A protein strand flanked by helices poses a double chemical problem: a binder must compete with water for the backbone's hydrogen bonds while fitting around the neighbouring side chains. Such a site was offered here by a DUF4262 domain-containing protein from Sphingomonadaceae, and the binder was a nanobody. Structures and binding outcomes were all computed by a model, and none was measured.

Target sequence: MMHSDFENWLCDTVDTVGWAVLSVAPRTDSNDPEEWFSYSIGLTKTFGWPEFICFGLTTETRCHMINDAVEECRRKERAPEAGFRLSEVLNGYDTLLAEGSSIPDSYFGSAEWFARQSNIELPIKRLQLLWPDADGYFPDDNRCAEGVRLEQTPLEKA

Starting nanobody: QVQLVESGGGLVQPGGSLRLSCAASGFTFSDYGFSWVRQAPGEGFEWVSSINTGGTTSDGDSAKGRFTTSRDDAKNTLYLQMSNLQPEDTGVYYCATYKIEGNIFATLSWGQGTQVTVSS

Modelled complex:
Amino acid sequence: MMHSDFENWLCDTVDTVGWAVLSVAPRTDSNDPEEWFSYSIGLTKTFGWPEFICFGLTTETRCHMINDAVEECRRKERAPEAGFRLSEVLNGYDTLLAEGSSIPDSYFGSAEWFARQSNIELPIKRLQLLWPDADGYFPDDNRCAEGVRLEQTPLEKA
Amino acid sequence: QVQLVESGGGLVQPGGSLRLSCAASGFTFSDYGFSWVRQAPGEGFEWVSSINTGGTTSDGDSAKGRFTTSRDDAKNTLYLQMSNLQPEDTGVYYCATYKIEGNIFATLSWGQGTQVTVSS
């Protein structure tokens, strides 16, 4: 739960940097840190782009991946869309932007707050930033390692 | 391994005082900000106060004038001094650590909480 200091930081950061990244830690007694996720806030306001969300890995890695994905799309001057492969995000591997419309809105609470303050229409447009298994297969491929697929599948589906 | 452990809660009469502590380990304490958050029975979480790496505090409306948040970086400990406690202050009190780096805001860990009960 965030209050005015976070909200001020968020607005200032989007105004000065163009977007922010928020990482969420589970509040539960879970010993499973891979259930943590990170997402962008402000890409829609600044660029008209969907927001990015990433699951699994470490908090540090997810946040850097989101920032690097945004920078790659910006350098290539292409609005991100499902199916984009990004080669400058993860050393030794491509990453993949995938359709995120099925990801529940409950993951995007602070982005929804920001959208309301910025008169941006809900629901939040979003893409999931996928990372591959050791052989380069993404979760949408039946050859992808099960553990890698499960880390990137939200536990609750609509 | 990052660990936050709250202590100092208990049963107190209205008007009483308590000092909560949050002992931290597994990370460089001075690099992080901290928040106190509470949850009353059957209610959501309420932000109580925060303290940044420079020692500047921000207080929620419920804490204003009654609670003082401080940090002792040499002891890796966060404190909440509560005074003039009322039954409405009853709940579980948690400490949480956060880090801001550039455009990234990351909540890194929560403690398990300590119970505060204000009852006559």

Numbering runs sequentially along each chain and follows no antibody scheme. At the start, the binder's CDR3 lay along the target's strand, with Asn103 and Phe105 making backbone hydrogen bonds to it. Each variant was built on, and compared with, the best design so far, called the incumbent. Edited residues always belong to the binder.

## Variant 1: Thr107Glu

Thr107, in CDR3, only grazed the target's Ser23 and Ala25. Thr107Glu came out ahead in the prediction and became the incumbent. Glu107 paired backbone to backbone with Ser23, packed against Ala25 and hydrogen-bonded to its backbone, probably securing the loop farther along the strand.

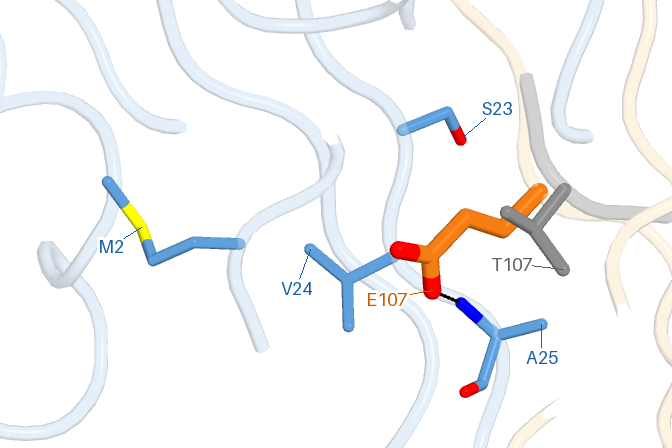
Thr107Glu near the target's Ser23, Val24 and Ala25, with the old side chain gray, the new one orange and target residues blue. Only one of the repeated predictions is pictured each time, with dashes for its possible hydrogen bonds; a bond that most other predictions lack is treated as absent in the text.

## Variant 2: Glu107Trp

Glu107Trp put a large aromatic in place of the glutamate that held the target's Ser23 and Ala25. Predicted binding was essentially unchanged, so glutamate stayed. Trp107 kept only the backbone bond to Ser23, and the contacts did not explain why losing Ala25 cost so little.

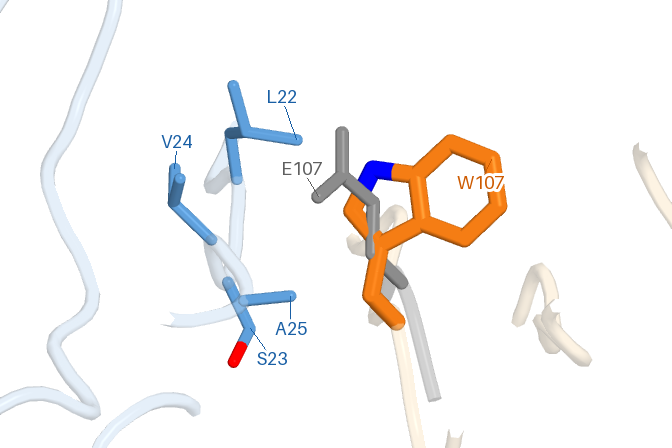
Glu107Trp beside target residues Leu22 to Ala25.

## Variant 3: Gly102Val

Gly102Val added a branched side chain where CDR3 brushed the target's Trp9. The variant ranked level with the incumbent and was not kept. Val102 only skimmed Trp9, Thr13 and Val17, apparently burying too little surface to matter, although the binder's Glu107 gained packing against the target's Val24.

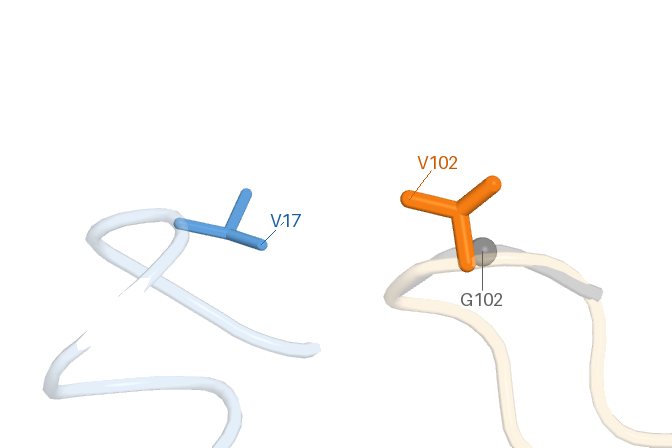
Gly102Val with the target's Val17.

## Variant 4: Leu108Pro

Leu108, in CDR3, lightly touched the target's Ala25 and Trp36. Leu108Pro was a poorer predicted binder. Pro108 lost touch with Trp36, and neighbouring Glu107 stopped packing against Ala25. Proline's ring restricts the backbone, which may have disturbed this stretch of the loop.

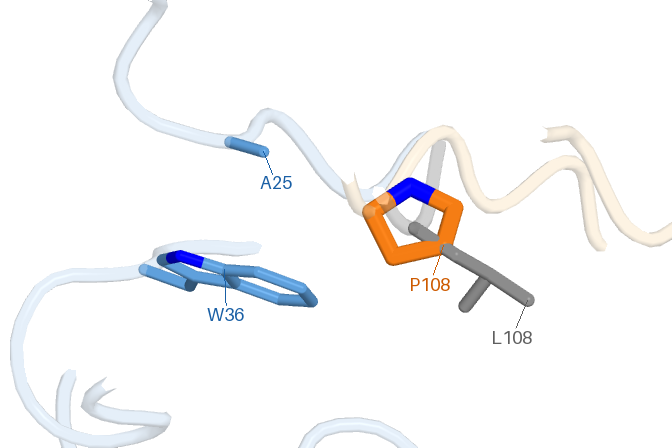
Leu108Pro with the target's Ala25 and Trp36.

## Variant 5: Asn103Trp

Asn103Trp replaced a well-connected CDR3 residue, which packed against the target's Val17 and hydrogen-bonded to Asn67 and the backbones of Trp19 and Val21. The variant ranked far lower, and the model could not place it reliably. An indole was probably too large for this site and unable to reproduce the amide's bonds.

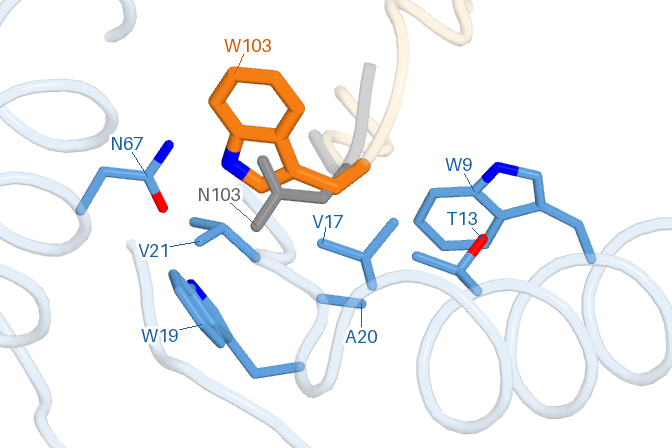
Asn103Trp among the target's Val17, Trp19, Val21 and Asn67.

## Variant 6: Edits at 98, 106, 108 and 109

Tyr98Trp, Ala106Lys, Leu108Val and Ser109Trp all lay in CDR3. Tyr98 had no lasting contact; Ala106 grazed the target's Ser23 and Thr59, Leu108 its Ala25 and Trp36, and Ser109 its Ala25. Together the edits were predicted to strengthen binding, and all four were carried forward.

Lys106 packed against Ser23 and Thr59, and Trp109 against Asn31, while Trp98 and Val108 added no contacts. Elsewhere, the binder's Trp47 met the target's Met2, Glu107 met Val24, and Trp110 bonded to the Ala25 backbone. The broader footprint probably helped, but no single edit could be credited.

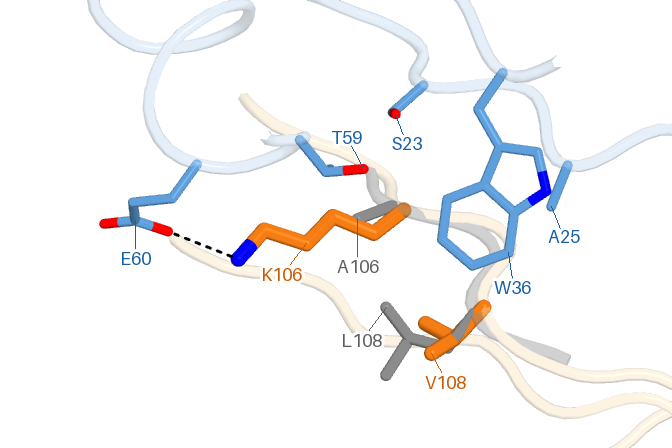
Ala106Lys and Leu108Val with the target's Ser23, Ala25, Trp36 and Thr59.

## Variant 7: Edits at 50, 52, 102 and 105

Ser50Thr and Asn52Asp altered CDR2 residues without stable contacts, alongside Gly102Phe and Phe105Ile. Gly102 brushed the target's Trp9, while Phe105 packed against Phe6, Trp9 and Leu22 and paired with the backbones of Val21 and Ser23. The combination fell far behind in the prediction.

Ile105 kept those partners and Phe102 reached Val17, but the binder's Glu107 lost its packing and Trp110 its bond to Ala25. Isoleucine may have filled the aromatic patch less well, though its effect was not isolated.

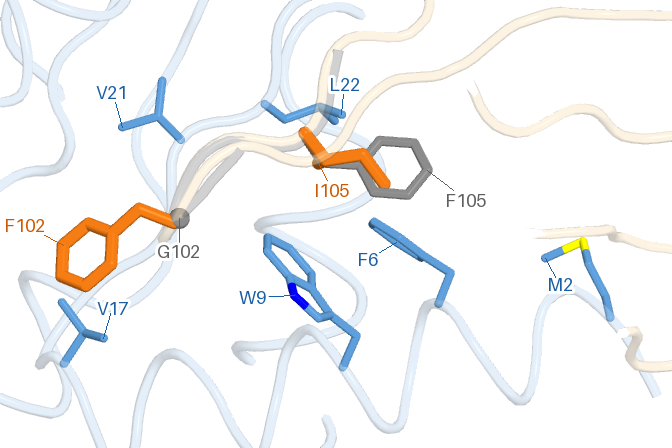
Phe105Ile and Gly102Phe with the target's Phe6, Trp9, Val17 and Leu22.

## Variant 8: Asn103Ala

Asn103Ala removed the amide from the residue bonded to the target's Trp19, Val21 and Asn67. This was predicted to weaken binding. Ala103 retained the Val17 packing and the backbone pairing with Val21, but lost the bonds to Trp19 and Asn67. Taken with the tryptophan result, this suggested that the site needed a compact polar group.

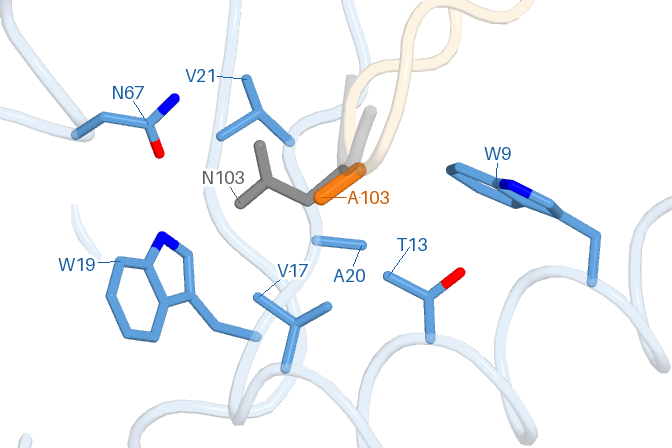
Asn103Ala among the target's Val17, Trp19, Val21 and Asn67.

## Variant 9: Edits at 56, 105, 107 and 108

Thr56Arg, at a CDR2 position with no regular partner, accompanied Phe105Trp, Glu107Ile and Val108Gly. Phe105 sat against the target's Phe6, Trp9 and Leu22, Glu107 held Ser23 to Ala25, and Val108 grazed Ala25 and Trp36. The result was a much poorer predicted binder.

Trp105 additionally reached His3 and Asp5, but Arg56 and Gly108 made only glancing contacts. Ile107 formed neither of glutamate's hydrogen bonds, and the binder's Trp110 lost its bond to Ala25. Loosening this end of the loop plausibly outweighed the added packing.

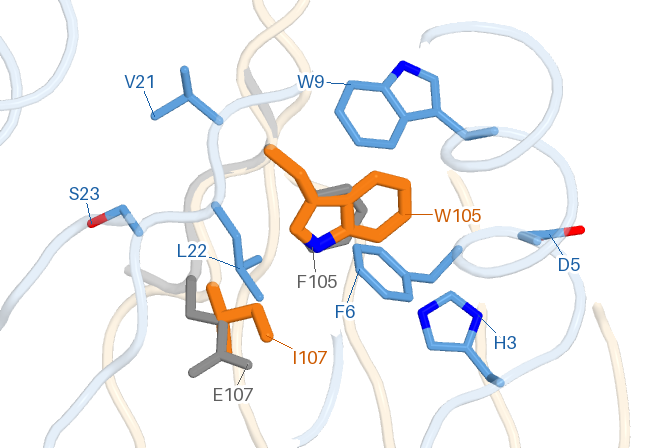
Phe105Trp and Glu107Ile with the target's Phe6, Trp9, Leu22 and Ser23.

## Variant 10: Edits at 102 to 105

Gly102Tyr, Asn103Trp, Ile104Tyr and Phe105Met rewrote the stretch that paired with the target's Val21 and Ser23 and touched Trp9, Val17 and Cys63, among others. The variant ranked far lower, with no dependable binding geometry. Asn103Trp had done the same alone, so little could be learned about the other edits.

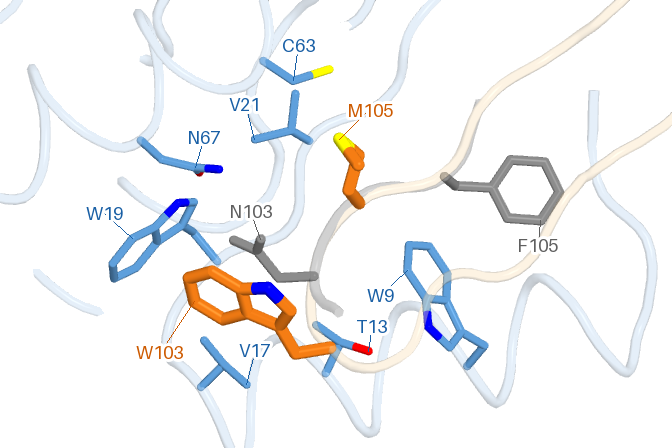
Phe105Met and Asn103Trp with the target's Trp9, Val17, Val21 and Asn67.

## Variant 11: Edits at 52, 56, 103 and 109

Asn52Lys and Thr56His, at CDR2 positions lacking consistent contacts, came with Asn103His and Trp109Asn. Asn103 bridged the target's Trp19 and Asn67, and Trp109 rested on Asn31. The set came out behind in the prediction.

Lys52 reached Asp5, while His56 found no partner. His103 kept the Asn67 bond but traded the Trp19 bond for packing, and Asn109 lost Asn31. Either loss could have contributed.

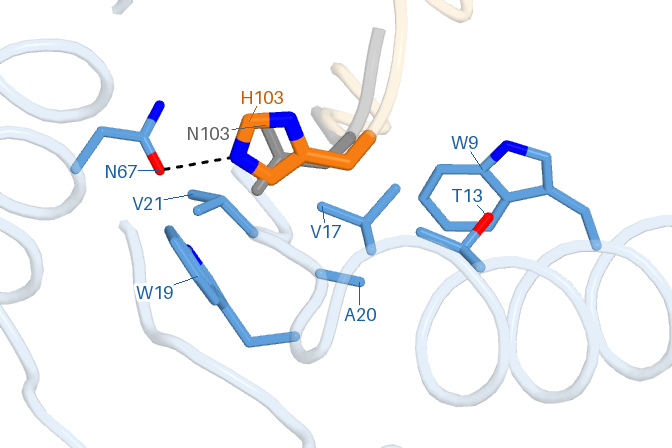
Asn103His among the target's Val17, Trp19, Ala20 and Asn67.

## Variant 12: Edits at 101, 102, 108 and 109

Glu101Arg, Gly102Asp, Val108Trp and Trp109Tyr were made together in CDR3. Glu101 had no persistent contact, Gly102 and Val108 touched the target only lightly, and Trp109 packed against its Asn31. These edits were predicted to weaken binding greatly.

Trp108 packed against the target's Trp36, but Tyr109 left Asn31, the binder shifted, and Glu107 lost its hold on Val24 and Ala25. Bulk at 108 may have displaced the loop, although the charge changes could also have mattered.

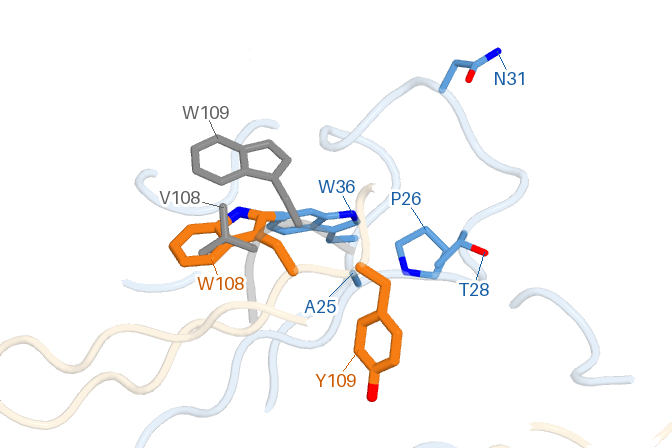
Val108Trp and Trp109Tyr with the target's Ala25, Asn31 and Trp36.

## Variant 13: Val108Met

Val108Met lengthened a side chain that skimmed the target's Ala25 and Trp36. It was a better predicted binder and became the incumbent. Met108 made the same faint contacts, which left the gain unexplained; a flexible, unbranched chain may simply have fitted more easily.

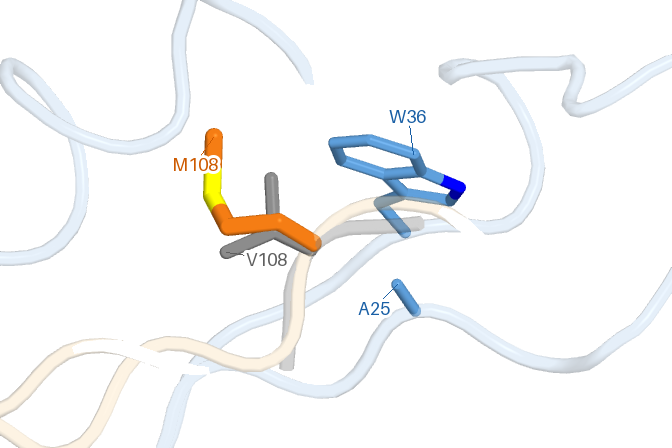
Val108Met with the target's Ala25 and Trp36.

## Variant 14: Ile104Arg

Ile104, in CDR3, packed against Cys63 on a target helix. With Ile104Arg, the design ranked lower, even though Arg104 kept that contact and formed a salt bridge with the target's Glu60. The new ion pair may not have repaid the cost of desolvating and ordering a long, charged side chain.

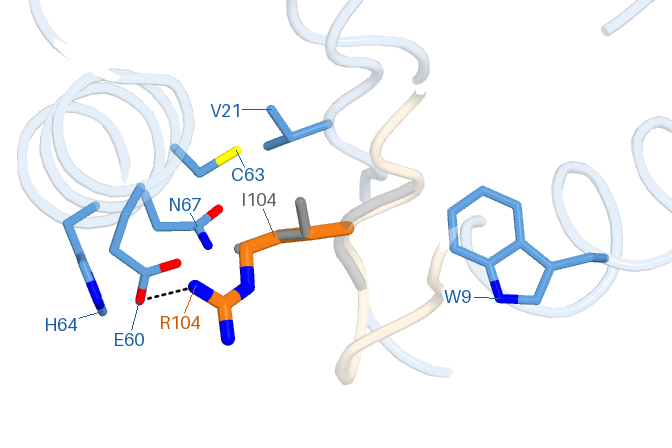
Ile104Arg with the target's Glu60, Cys63 and Asn67.

## Variant 15: Glu107Leu

In this incumbent, Glu107 packed against the target's Met1, Val24 and Ala25, besides bonding to Ser23 and Ala25. Glu107Leu came out far behind in the prediction. Only the Ser23 backbone bond survived, and the binder's Trp110 and Tyr94 lost their bond to Ala25 and packing on Arg27, respectively. Glutamate probably supported these surrounding contacts, although tryptophan's tie in an earlier background showed that it was not always indispensable.

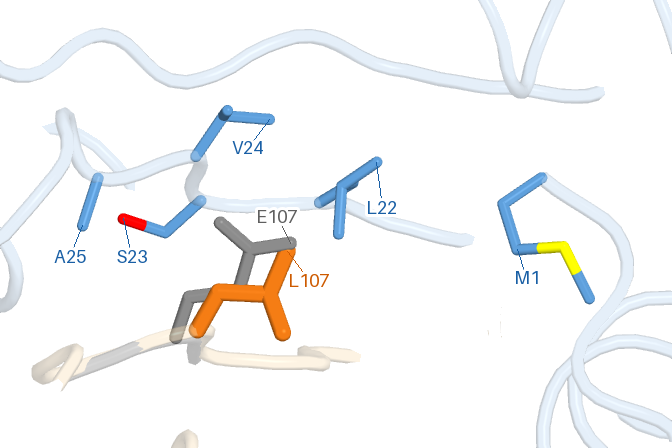
Glu107Leu with the target's Met1, Ser23, Val24 and Ala25.

## Variant 16: Ser35Leu

Ser35Leu enlarged a CDR1 residue that brushed the target's Met1 and Met2. The edit was predicted to weaken binding. Leu35 packed against Met1 and His3, but the binder's Tyr94 lost Arg27 and Trp110 lost its Ala25 bond. Extra bulk near the target's N-terminus perhaps nudged the framework out of position.

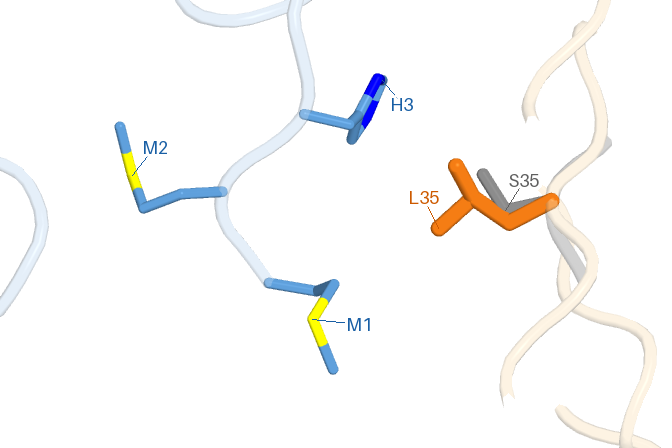
Ser35Leu with the target's Met1, Met2 and His3.

## Variant 17: Glu107Thr

Glu107Thr restored the starting residue where glutamate touched the target's Met1 and Ser23 to Ala25. It ranked lower, in agreement with the first variant. Thr107 hydrogen-bonded to both the Ser23 and Ala25 backbones but no longer packed against Met1, Val24 or Ala25, suggesting that glutamate's reach counted as well as its polarity.

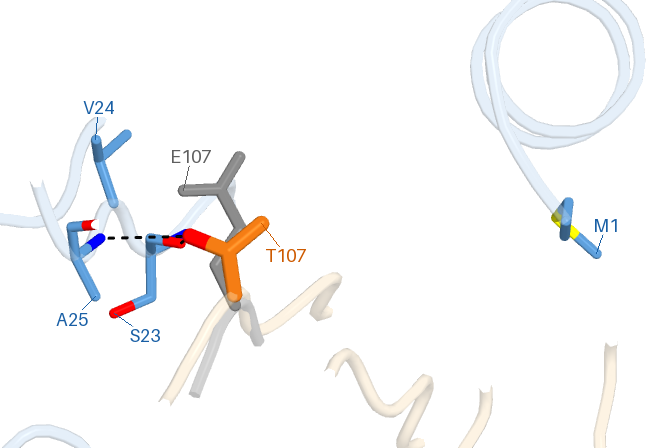
Glu107Thr with the target's Met1, Ser23, Val24 and Ala25.

## Variant 18: Edits at 58, 106, 107 and 108

Ser58His in CDR2 joined Lys106Thr, Glu107Ile and Met108Asp. Ser58 bonded to the target's Asp5, Lys106 packed against Thr59, Glu107 held Ser23 to Ala25, and Met108 grazed Ala25 and Trp36. This variant was a far poorer predicted binder.

His58 gained Ser4 and Asp108 packed against Trp36, but Thr106 loosened from Thr59 and Ile107 lost Ala25. The binder's Phe45 and Tyr94 also left Arg27, and Trp110 lost its Ala25 bond. The pattern resembled Glu107Leu, suggesting, without isolating, a role for position 107.

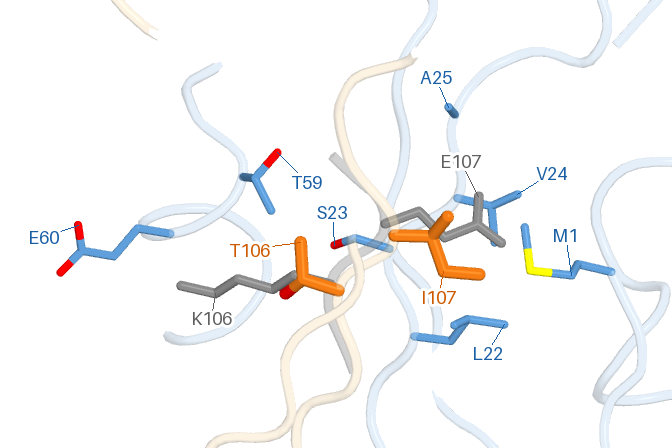
Glu107Ile and Lys106Thr with the target's Leu22, Ser23, Ala25 and Thr59.

## What the predictions favored

Variant 13 was the best design overall and ranked far higher than the start in predicted binding, with a confidently modelled interface. It carried Tyr98Trp, Ala106Lys, Thr107Glu, Leu108Met and Ser109Trp.

Final nanobody: QVQLVESGGGLVQPGGSLRLSCAASGFTFSDYGFSWVRQAPGEGFEWVSSINTGGTTSDGDSAKGRFTTSRDDAKNTLYLQMSNLQPEDTGVYYCATWKIEGNIFKEMWWGQGTQVTVSS

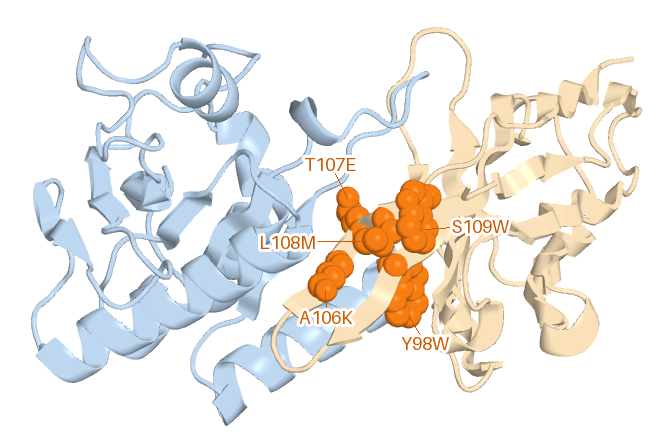
The final complex, with the target pale blue, the binder pale orange and side chains that differ from the start as orange spheres.

The predictions favored a CDR3 paired with the target's Val21 and Ser23 through binder positions 103, 105 and 107. Position 103 did best with a compact amide bridging Trp19 and Asn67, and 107 with glutamate reaching Val24 and Ala25. Hydrophobic Ile104 suited Cys63, and flexible methionine suited 108. Phe105 covered Phe6, Trp9 and Leu22, though it was never edited alone, while Trp98, Lys106 and Trp109 were supported only as part of a group.

The predictions disfavored tryptophan or alanine at 103, arginine at 104, leucine or threonine at 107, proline at 108 and leucine at 35. Above all, they argued against adding a local contact at the expense of the binder's hold on the target's Ala25 and Arg27.